# A nanobody against a chalcone isomerase domain protein, mutation by mutation

The starting design is a 125-residue nanobody that sits against a strand and the neighbouring helices of its target, a chalcone isomerase domain-containing protein from Pseudoalteromonas.

Target sequence: MYKRQGNYSAGTHPIKFKLTYLRDFEAKEIVKATNEQWEHLGKKGLADKYDSKLLSIWPDIKKGDSLTLITNEQGMSTFYHNDEKIGEINEPQFSSDFLAIWLDKKTSEPKLRKQLLGN

Starting design: DVQLVESGGGSVQAGGSLRLSCAASGKTFSLQIMGWFRQAPGKEREGVAAGIRYGGGTYYADSVKGRFTVSLDNAENTVYLQMNSLKPEDTALYYCAAADSIEVIEDGPFEWDYWGQGTQVTVSS

The predicted pose of the binder on its target:
């Protein structure tokens, strides 16, 4: 059995991913942080591809707010701010690239493991 | 709305193996993560292993890495824990847990939505 590393893919099953923030952020800051994480993953060119779409969708965030991504079987990504729909991204690769920031083994060990298991 | 039922616990000699199963029923289509926790008498509950459904990876406590394997059967809404090379220190009540969303709270612990009643694993020396 081969071990796979560093290539998270969202697949075609619906996914619900919720990120809750513990301080205020401007939308520009969230986009910048997203691109920095994509750079850490070696995912080049994503800023040129997604920045304007993300800035048009993502609001400024207040402490305690959440952004939720819900995907469907057709590769559509829908964002919610708290419980309100704020926009869609109809690029099938987007959900894989975005969720990799948290779910790819390069980023999830040890942080996500410790959050899930407490150790 | 979701119920988790563990099975497969029992008594085994040190060095032996057991396989735990946890079947989810109810509104299972929304479940994103399933996992295993354990609690020994007089100790706090600790995370053992977790799997994120649909290719999202598996995670293990350091104390069980290389000995335990978590696996998910998405079609049957079931999570398994294969426990090999068991030690007396693995003796505990093992709980299945599950969640409806992958929720990341900045620097905070993950919150699991559903818990089973537990299945006892006893490892004698």
């Amino acid at each position: 059995m081969y071990k796979r590393q560093g290539n998270y893919s969202a697949g075609t099953h619906p996914i619900k991913f919720k990120l809750t923030y513990l301080r205020d952020f401007e939308a520009k800051e969230i986009v910048k942080a997203t691109n920095e994480q994509w750079e850490h993953l070696g995912k080049k060119g994503l800023a040129d591809k997604y920045d304007s779409k993300l800035l048009s969708i993502w609001p400024d965030i207040k402490k305690g707010d959440s952004l939720t991504l819900i995907t469907n079987e057709q590769g559509m990504s829908t964002f919610y701010h708290n419980d309100e729909k704020i926009g869609e991204i109809n690029e099938p690769q987007f959900s894989s690239d975005f969720l990799a920031i948290w779910l790819d083994k390069k980023t999830s060990e040890p942080k996500l493991r410790k959050q899930l298991l407490g150790n | 709305d979701v119920q988790l039922v563990e099975s497969g616990g029992g008594s085994v000699q040190a060095g032996g193996s057991l396989r735990l199963s946890c079947a989810a029923s109810g509104k299972t289509f929304s479940l994103q993560i399933m996992g295993w926790f354990r609690q020994a008498p007089g100790k706090e509950r600790e995370g053992v292993a977790a799997g994120i459904r649909y290719g999202g990876g598996t995670y293990y406590a350091d104390s069980v890495k290389g000995r335990f394997t978590v696996s998910l059967d998405n079609a049957e809404n079931t999570v398994y824990l294969q426990m090999n090379s068991l030690k007396p220190e693995d003796t505990a009540l093992y709980y299945c847990a599950a969640a409806d969303s992958i929720e990341v709270i900045e620097d905070g612990p993950f919150e699991w939505d559903y818990w089973g009643q537990g299945t006892q694993v006893t490892v004698s020396s």

Nothing here is measured: the structures and the effects on binding are a prediction model's presumably sensible guesses. Numbering runs sequentially along each chain, with no antibody scheme, and residues belong to the binder unless labelled as the target's.

In CDR3, I102, V104 and E106 pair backbone to backbone with the target strand at K16, K18 and T20. D107 forms a salt bridge with target K111, while F110 and W112 rest on target L116. In CDR2, Y59 lies along the target from S108 to L116, and Y54 meets a target loop at H13.

## CDR2 and the target loop

The first design changes Y to F at position 54, and computed binding goes down. Tyrosine rests against target H13 and hydrogen bonds to it, whereas phenylalanine, lacking the hydroxyl, only grazes the loop. That polar group may be what holds the ring in place.

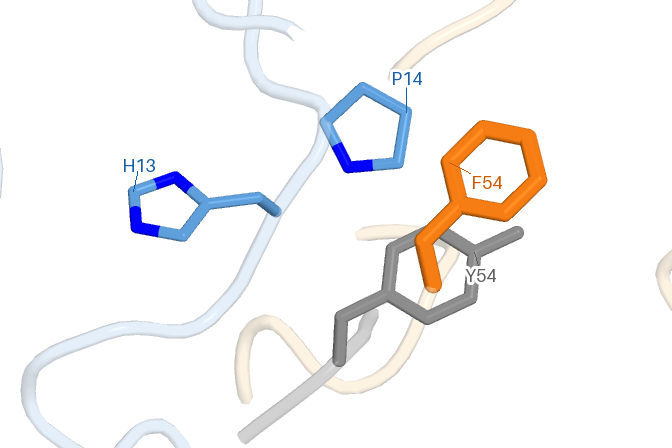
Y to F at position 54 near target H13 and P14, with the old side chain gray, the new one orange and target residues blue. Dashes in these pictures mark polar contacts in a single prediction; a bond that most other predictions lack is treated as absent in the text.

Combining Y to M at position 54 with T to L at position 58 is predicted to diminish binding sharply. Methionine trades target H13 for contact with target I15, and position 58 loses its backbone hydrogen bond to target K105. Either loss could contribute.

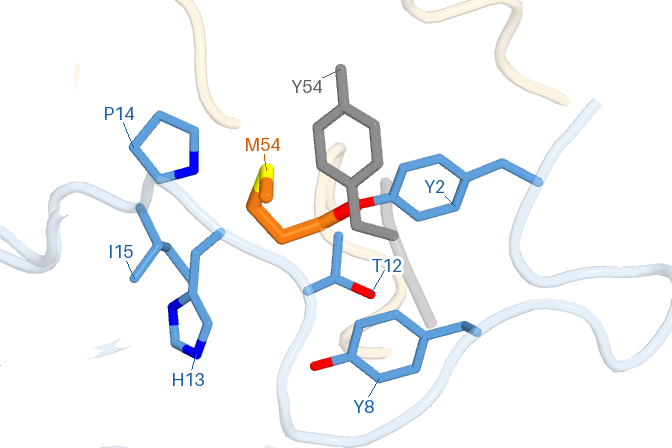
Y to M at position 54, with target Y8, H13 and I15.

## CDR3 along the strand, with CDR2 beside it

With G to N at position 57 and V to I at position 104, computed binding goes up. Glycine had no stable partner, but asparagine hydrogen bonds to the backbone of target L103 and leans on target K105. Isoleucine keeps valine's strand pairing and contacts with target F17 and L19, and its extra carbon extends the packing to target W102. Either mutation may help, and both carry forward in the current lead.

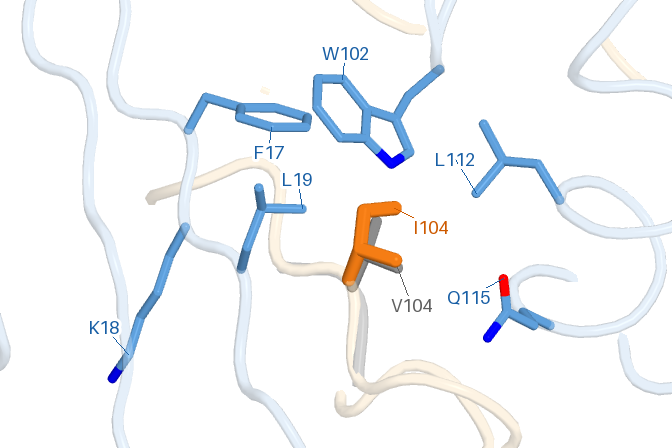
V to I at position 104, among target F17, L19 and W102.

Next door, I to V at position 105 leaves predicted binding about level. Both side chains cover target T20 and L22, so the extra carbon seems dispensable here. A backbone hydrogen bond to target Q115 appears, while E103 loses its salt bridge to target K18. The current lead keeps I105.

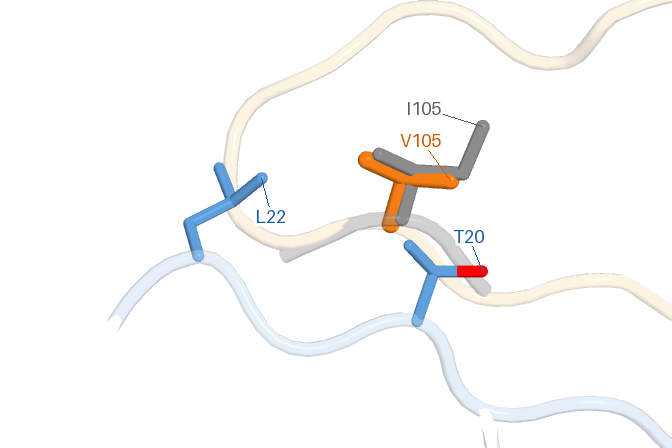
I to V at position 105, beside target T20 and L22.

For I to E at position 104, the predicted effect is strongly negative. The model cannot place this design reliably, so its contacts are unknown. Burying a carboxylate among the target's hydrophobic F17, L19 and W102 would probably be costly.

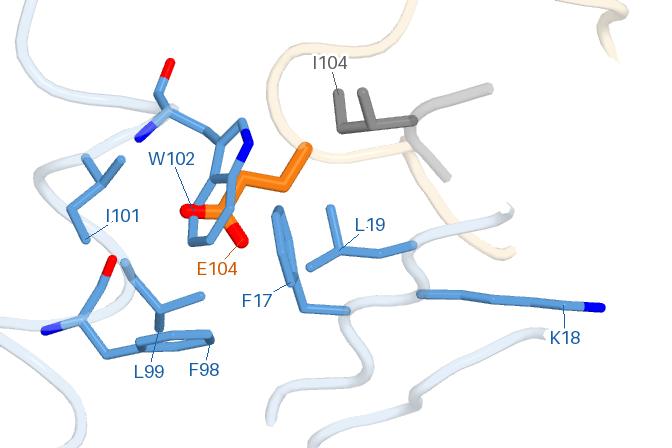
I to E at position 104, overlaid on the earlier design's pose near target F17, L19 and W102.

A design with Y to Q at position 54 and T to S at position 58 is inferior by the score. In the current lead, Y54 spreads across target G11, T12, I15, L99 and L103. Glutamine keeps target I15 and bonds to the backbone of target T12, but gives up the leucines. Serine preserves the backbone bond to target K105, which points tentatively to position 54 as the cause.

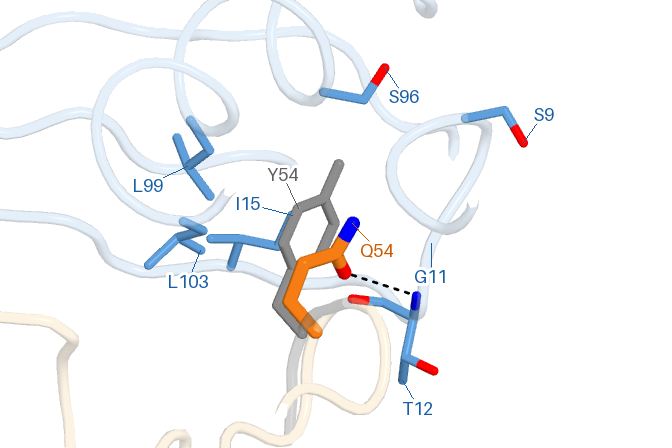
Y to Q at position 54, with target T12, I15, L99 and L103.

Changing I to L at position 104 makes little difference to computed binding. Leucine retains the strand pairing and touches the same target F17, L19 and W102, suggesting that hydrophobic bulk matters more than branching. Isoleucine stays.

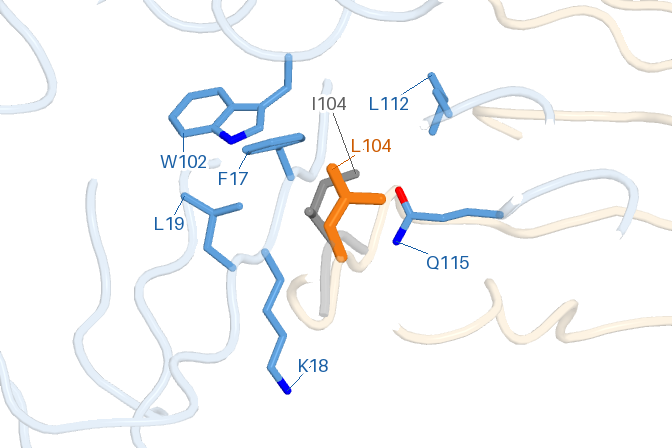
I to L at position 104, among target F17, L19 and W102.

## CDR3's acidic residues and their neighbours

Together, D to L at position 107 and F to L at position 110 send computed binding far down. No trustworthy pose emerges. Leucine cannot replace the salt bridge from D107 to target K111, and it offers target L116 less surface than F110 does, but the two effects cannot be separated.

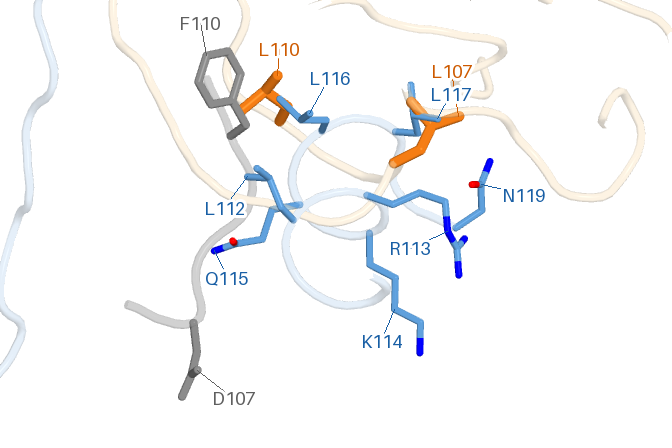
D to L at position 107 and F to L at position 110, overlaid on the earlier design's pose near target L112, Q115 and L116.

Pairing I to T at position 104 with D to E at position 107 is far inferior by the score. Threonine keeps the backbone pairing but loses the hydrophobic packing. Glutamate keeps the charge, yet misses target K111 and only brushes target Q115. Strand pairing and charge alone are apparently not enough.

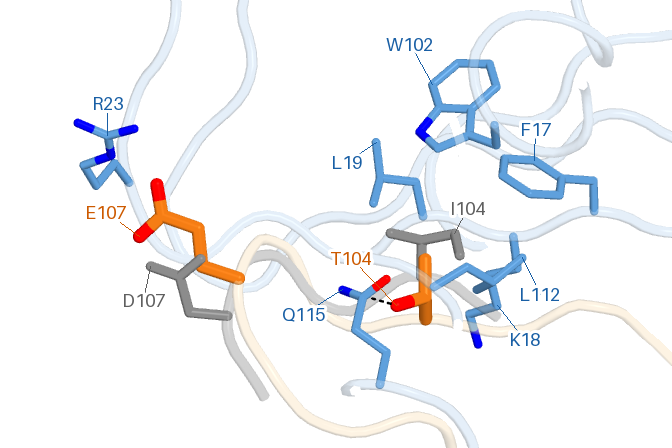
I to T at position 104 and D to E at position 107, with target F17, L19, W102 and Q115.

The design carrying E to W at position 103 and E to L at position 106 is predicted to diminish binding greatly. In the current lead, E103 pairs with the positive charge of target K18, and E106 hydrogen bonds to the backbone of target L22. Hydrophobic replacements would probably forfeit both interactions, though the model gives no dependable pose to check.

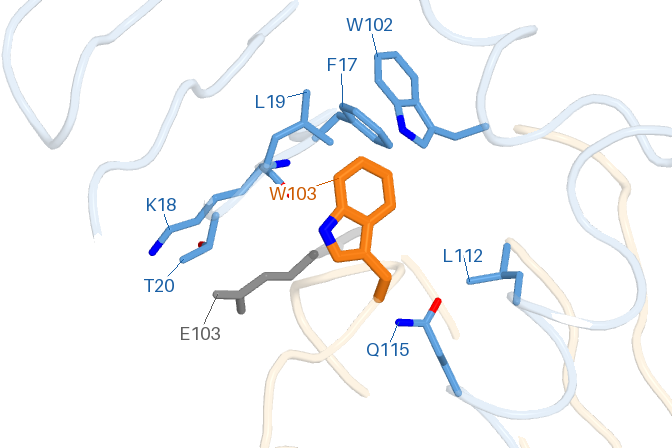
E to W at position 103, overlaid on the earlier design's pose near target K18 and T20.

## Where the loop, strand and helices meet

Back in CDR2, I to V at position 52 has an essentially neutral predicted effect. Isoleucine only skims target L103, L112 and L116, and valine still skims the last of these, so there seems little to lose. The current lead is unchanged.

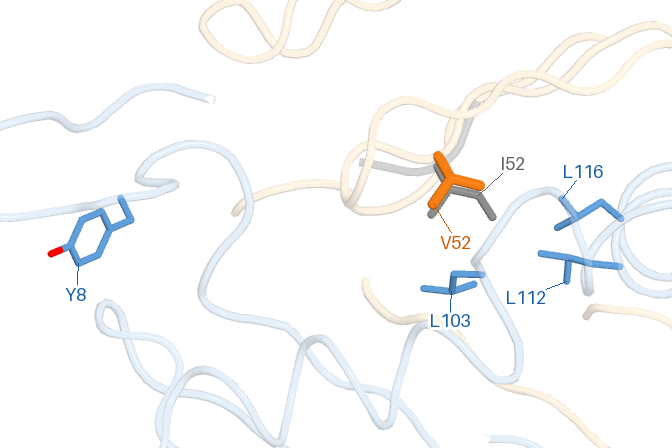
I to V at position 52, near target L103, L112 and L116.

Computed binding goes down with Y to L at position 54. Leucine contacts target S96 and L99 but lets go of target G11, T12, I15 and L103. New hydrogen bonds from S30 in CDR1 to the target loop apparently do not compensate.

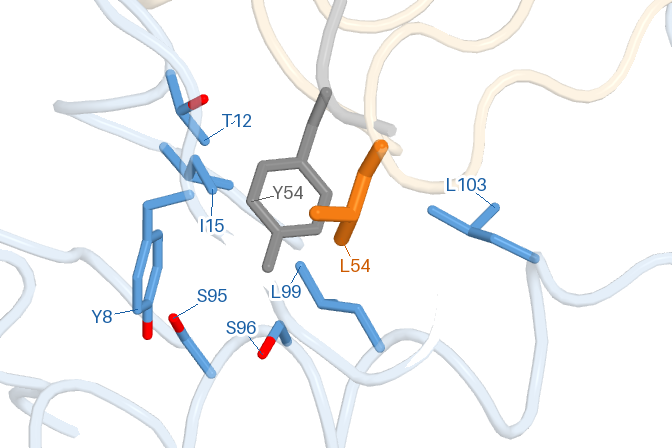
Y to L at position 54, with target T12, I15, S96 and L99.

In CDR3, S to A at position 101 is predicted to boost binding. Both residues sit against target K16, so the contacts do not explain why removing the hydroxyl helps. A101 joins the current lead.

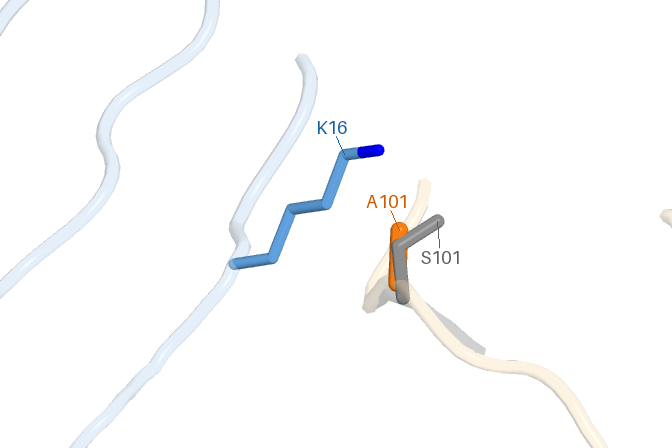
S to A at position 101, beside target K16.

For S to F at position 30 with N to Y at position 57, the predicted effect is strongly negative. Position 30 makes only glancing contact before and after. Tyrosine rests on target L103 but lacks asparagine's hydrogen bond to that residue's backbone. This loss is a plausible cause, although either new ring could be responsible.

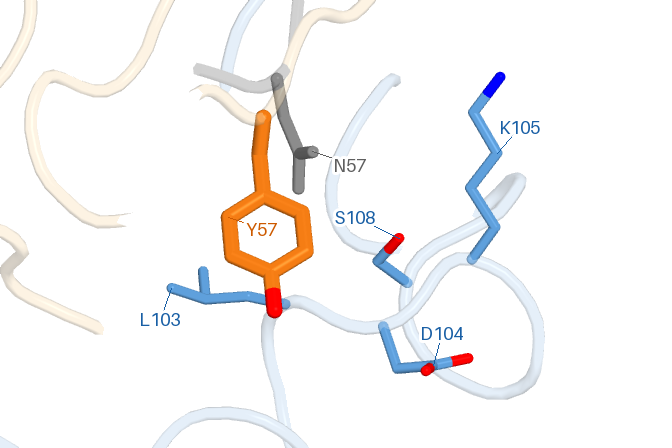
N to Y at position 57, near target L103, K105 and S108.

Changing Y to S at position 54 gives a design that is superior by the score. Serine leaves target L99 and L103 but keeps target I15. It also hydrogen bonds to target Y8, through both side chain and backbone, and to the backbone of target T12. In CDR1, F29 gains contact with target P14, and Q32 with target K16. A small hydroxyl side chain may let CDR2 settle closer to the loop, and S54 is kept.

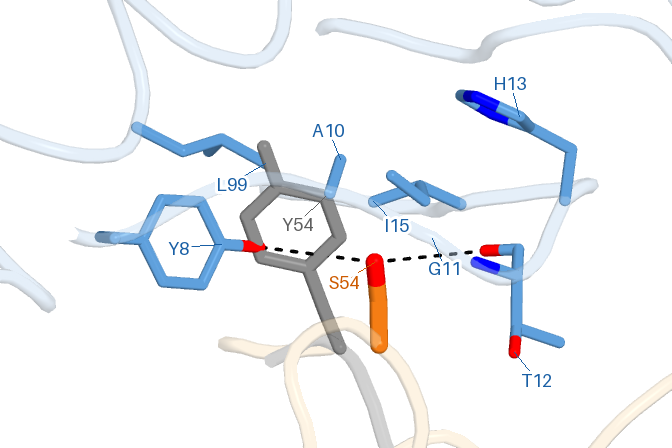
Y to S at position 54, with target Y8, T12 and I15.

## The whole interface

The best design combines Y to S at position 54, G to N at position 57, S to A at position 101 and V to I at position 104. Its computed binding is far above that of the start, and the model is confident in its interface.

Final design: DVQLVESGGGSVQAGGSLRLSCAASGKTFSLQIMGWFRQAPGKEREGVAAGIRSGGNTYYADSVKGRFTVSLDNAENTVYLQMNSLKPEDTALYYCAAADAIEIIEDGPFEWDYWGQGTQVTVSS

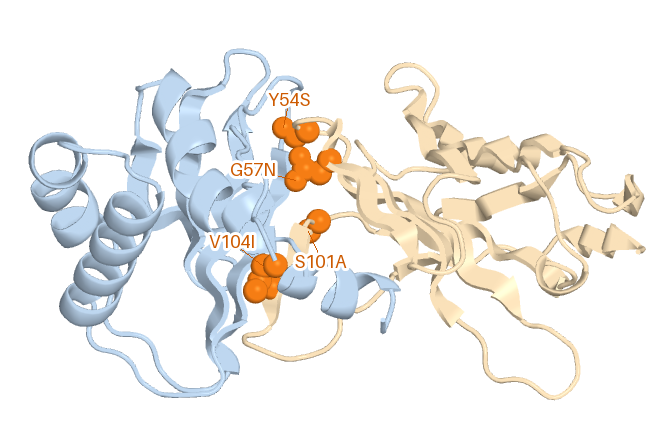
The final complex, with the target pale blue, the binder pale orange and side chains that differ from the start as orange spheres.

The predictions favor a CDR3 that pairs with the target strand and places a hydrophobic side chain at position 104 against target F17, L19 and W102. Isoleucine and leucine serve about equally. Alanine is preferred to serine at 101, while positions 52 and 105 accept isoleucine or valine. E103, E106, D107 and F110 look worth keeping, though each is changed only alongside another mutation. Y59, I102, W112 and framework G47 also carry the modelled interface, but are never varied.

In CDR2, the predictions favor hydrogen bonding: serine at 54, ahead of the other hydroxyl-bearing option, tyrosine, and less certainly asparagine at 57. They argue against purely hydrophobic residues at 54, against a negative charge and probably a polar group at 104, and, tentatively, against replacing CDR3's acidic contacts with hydrophobic ones.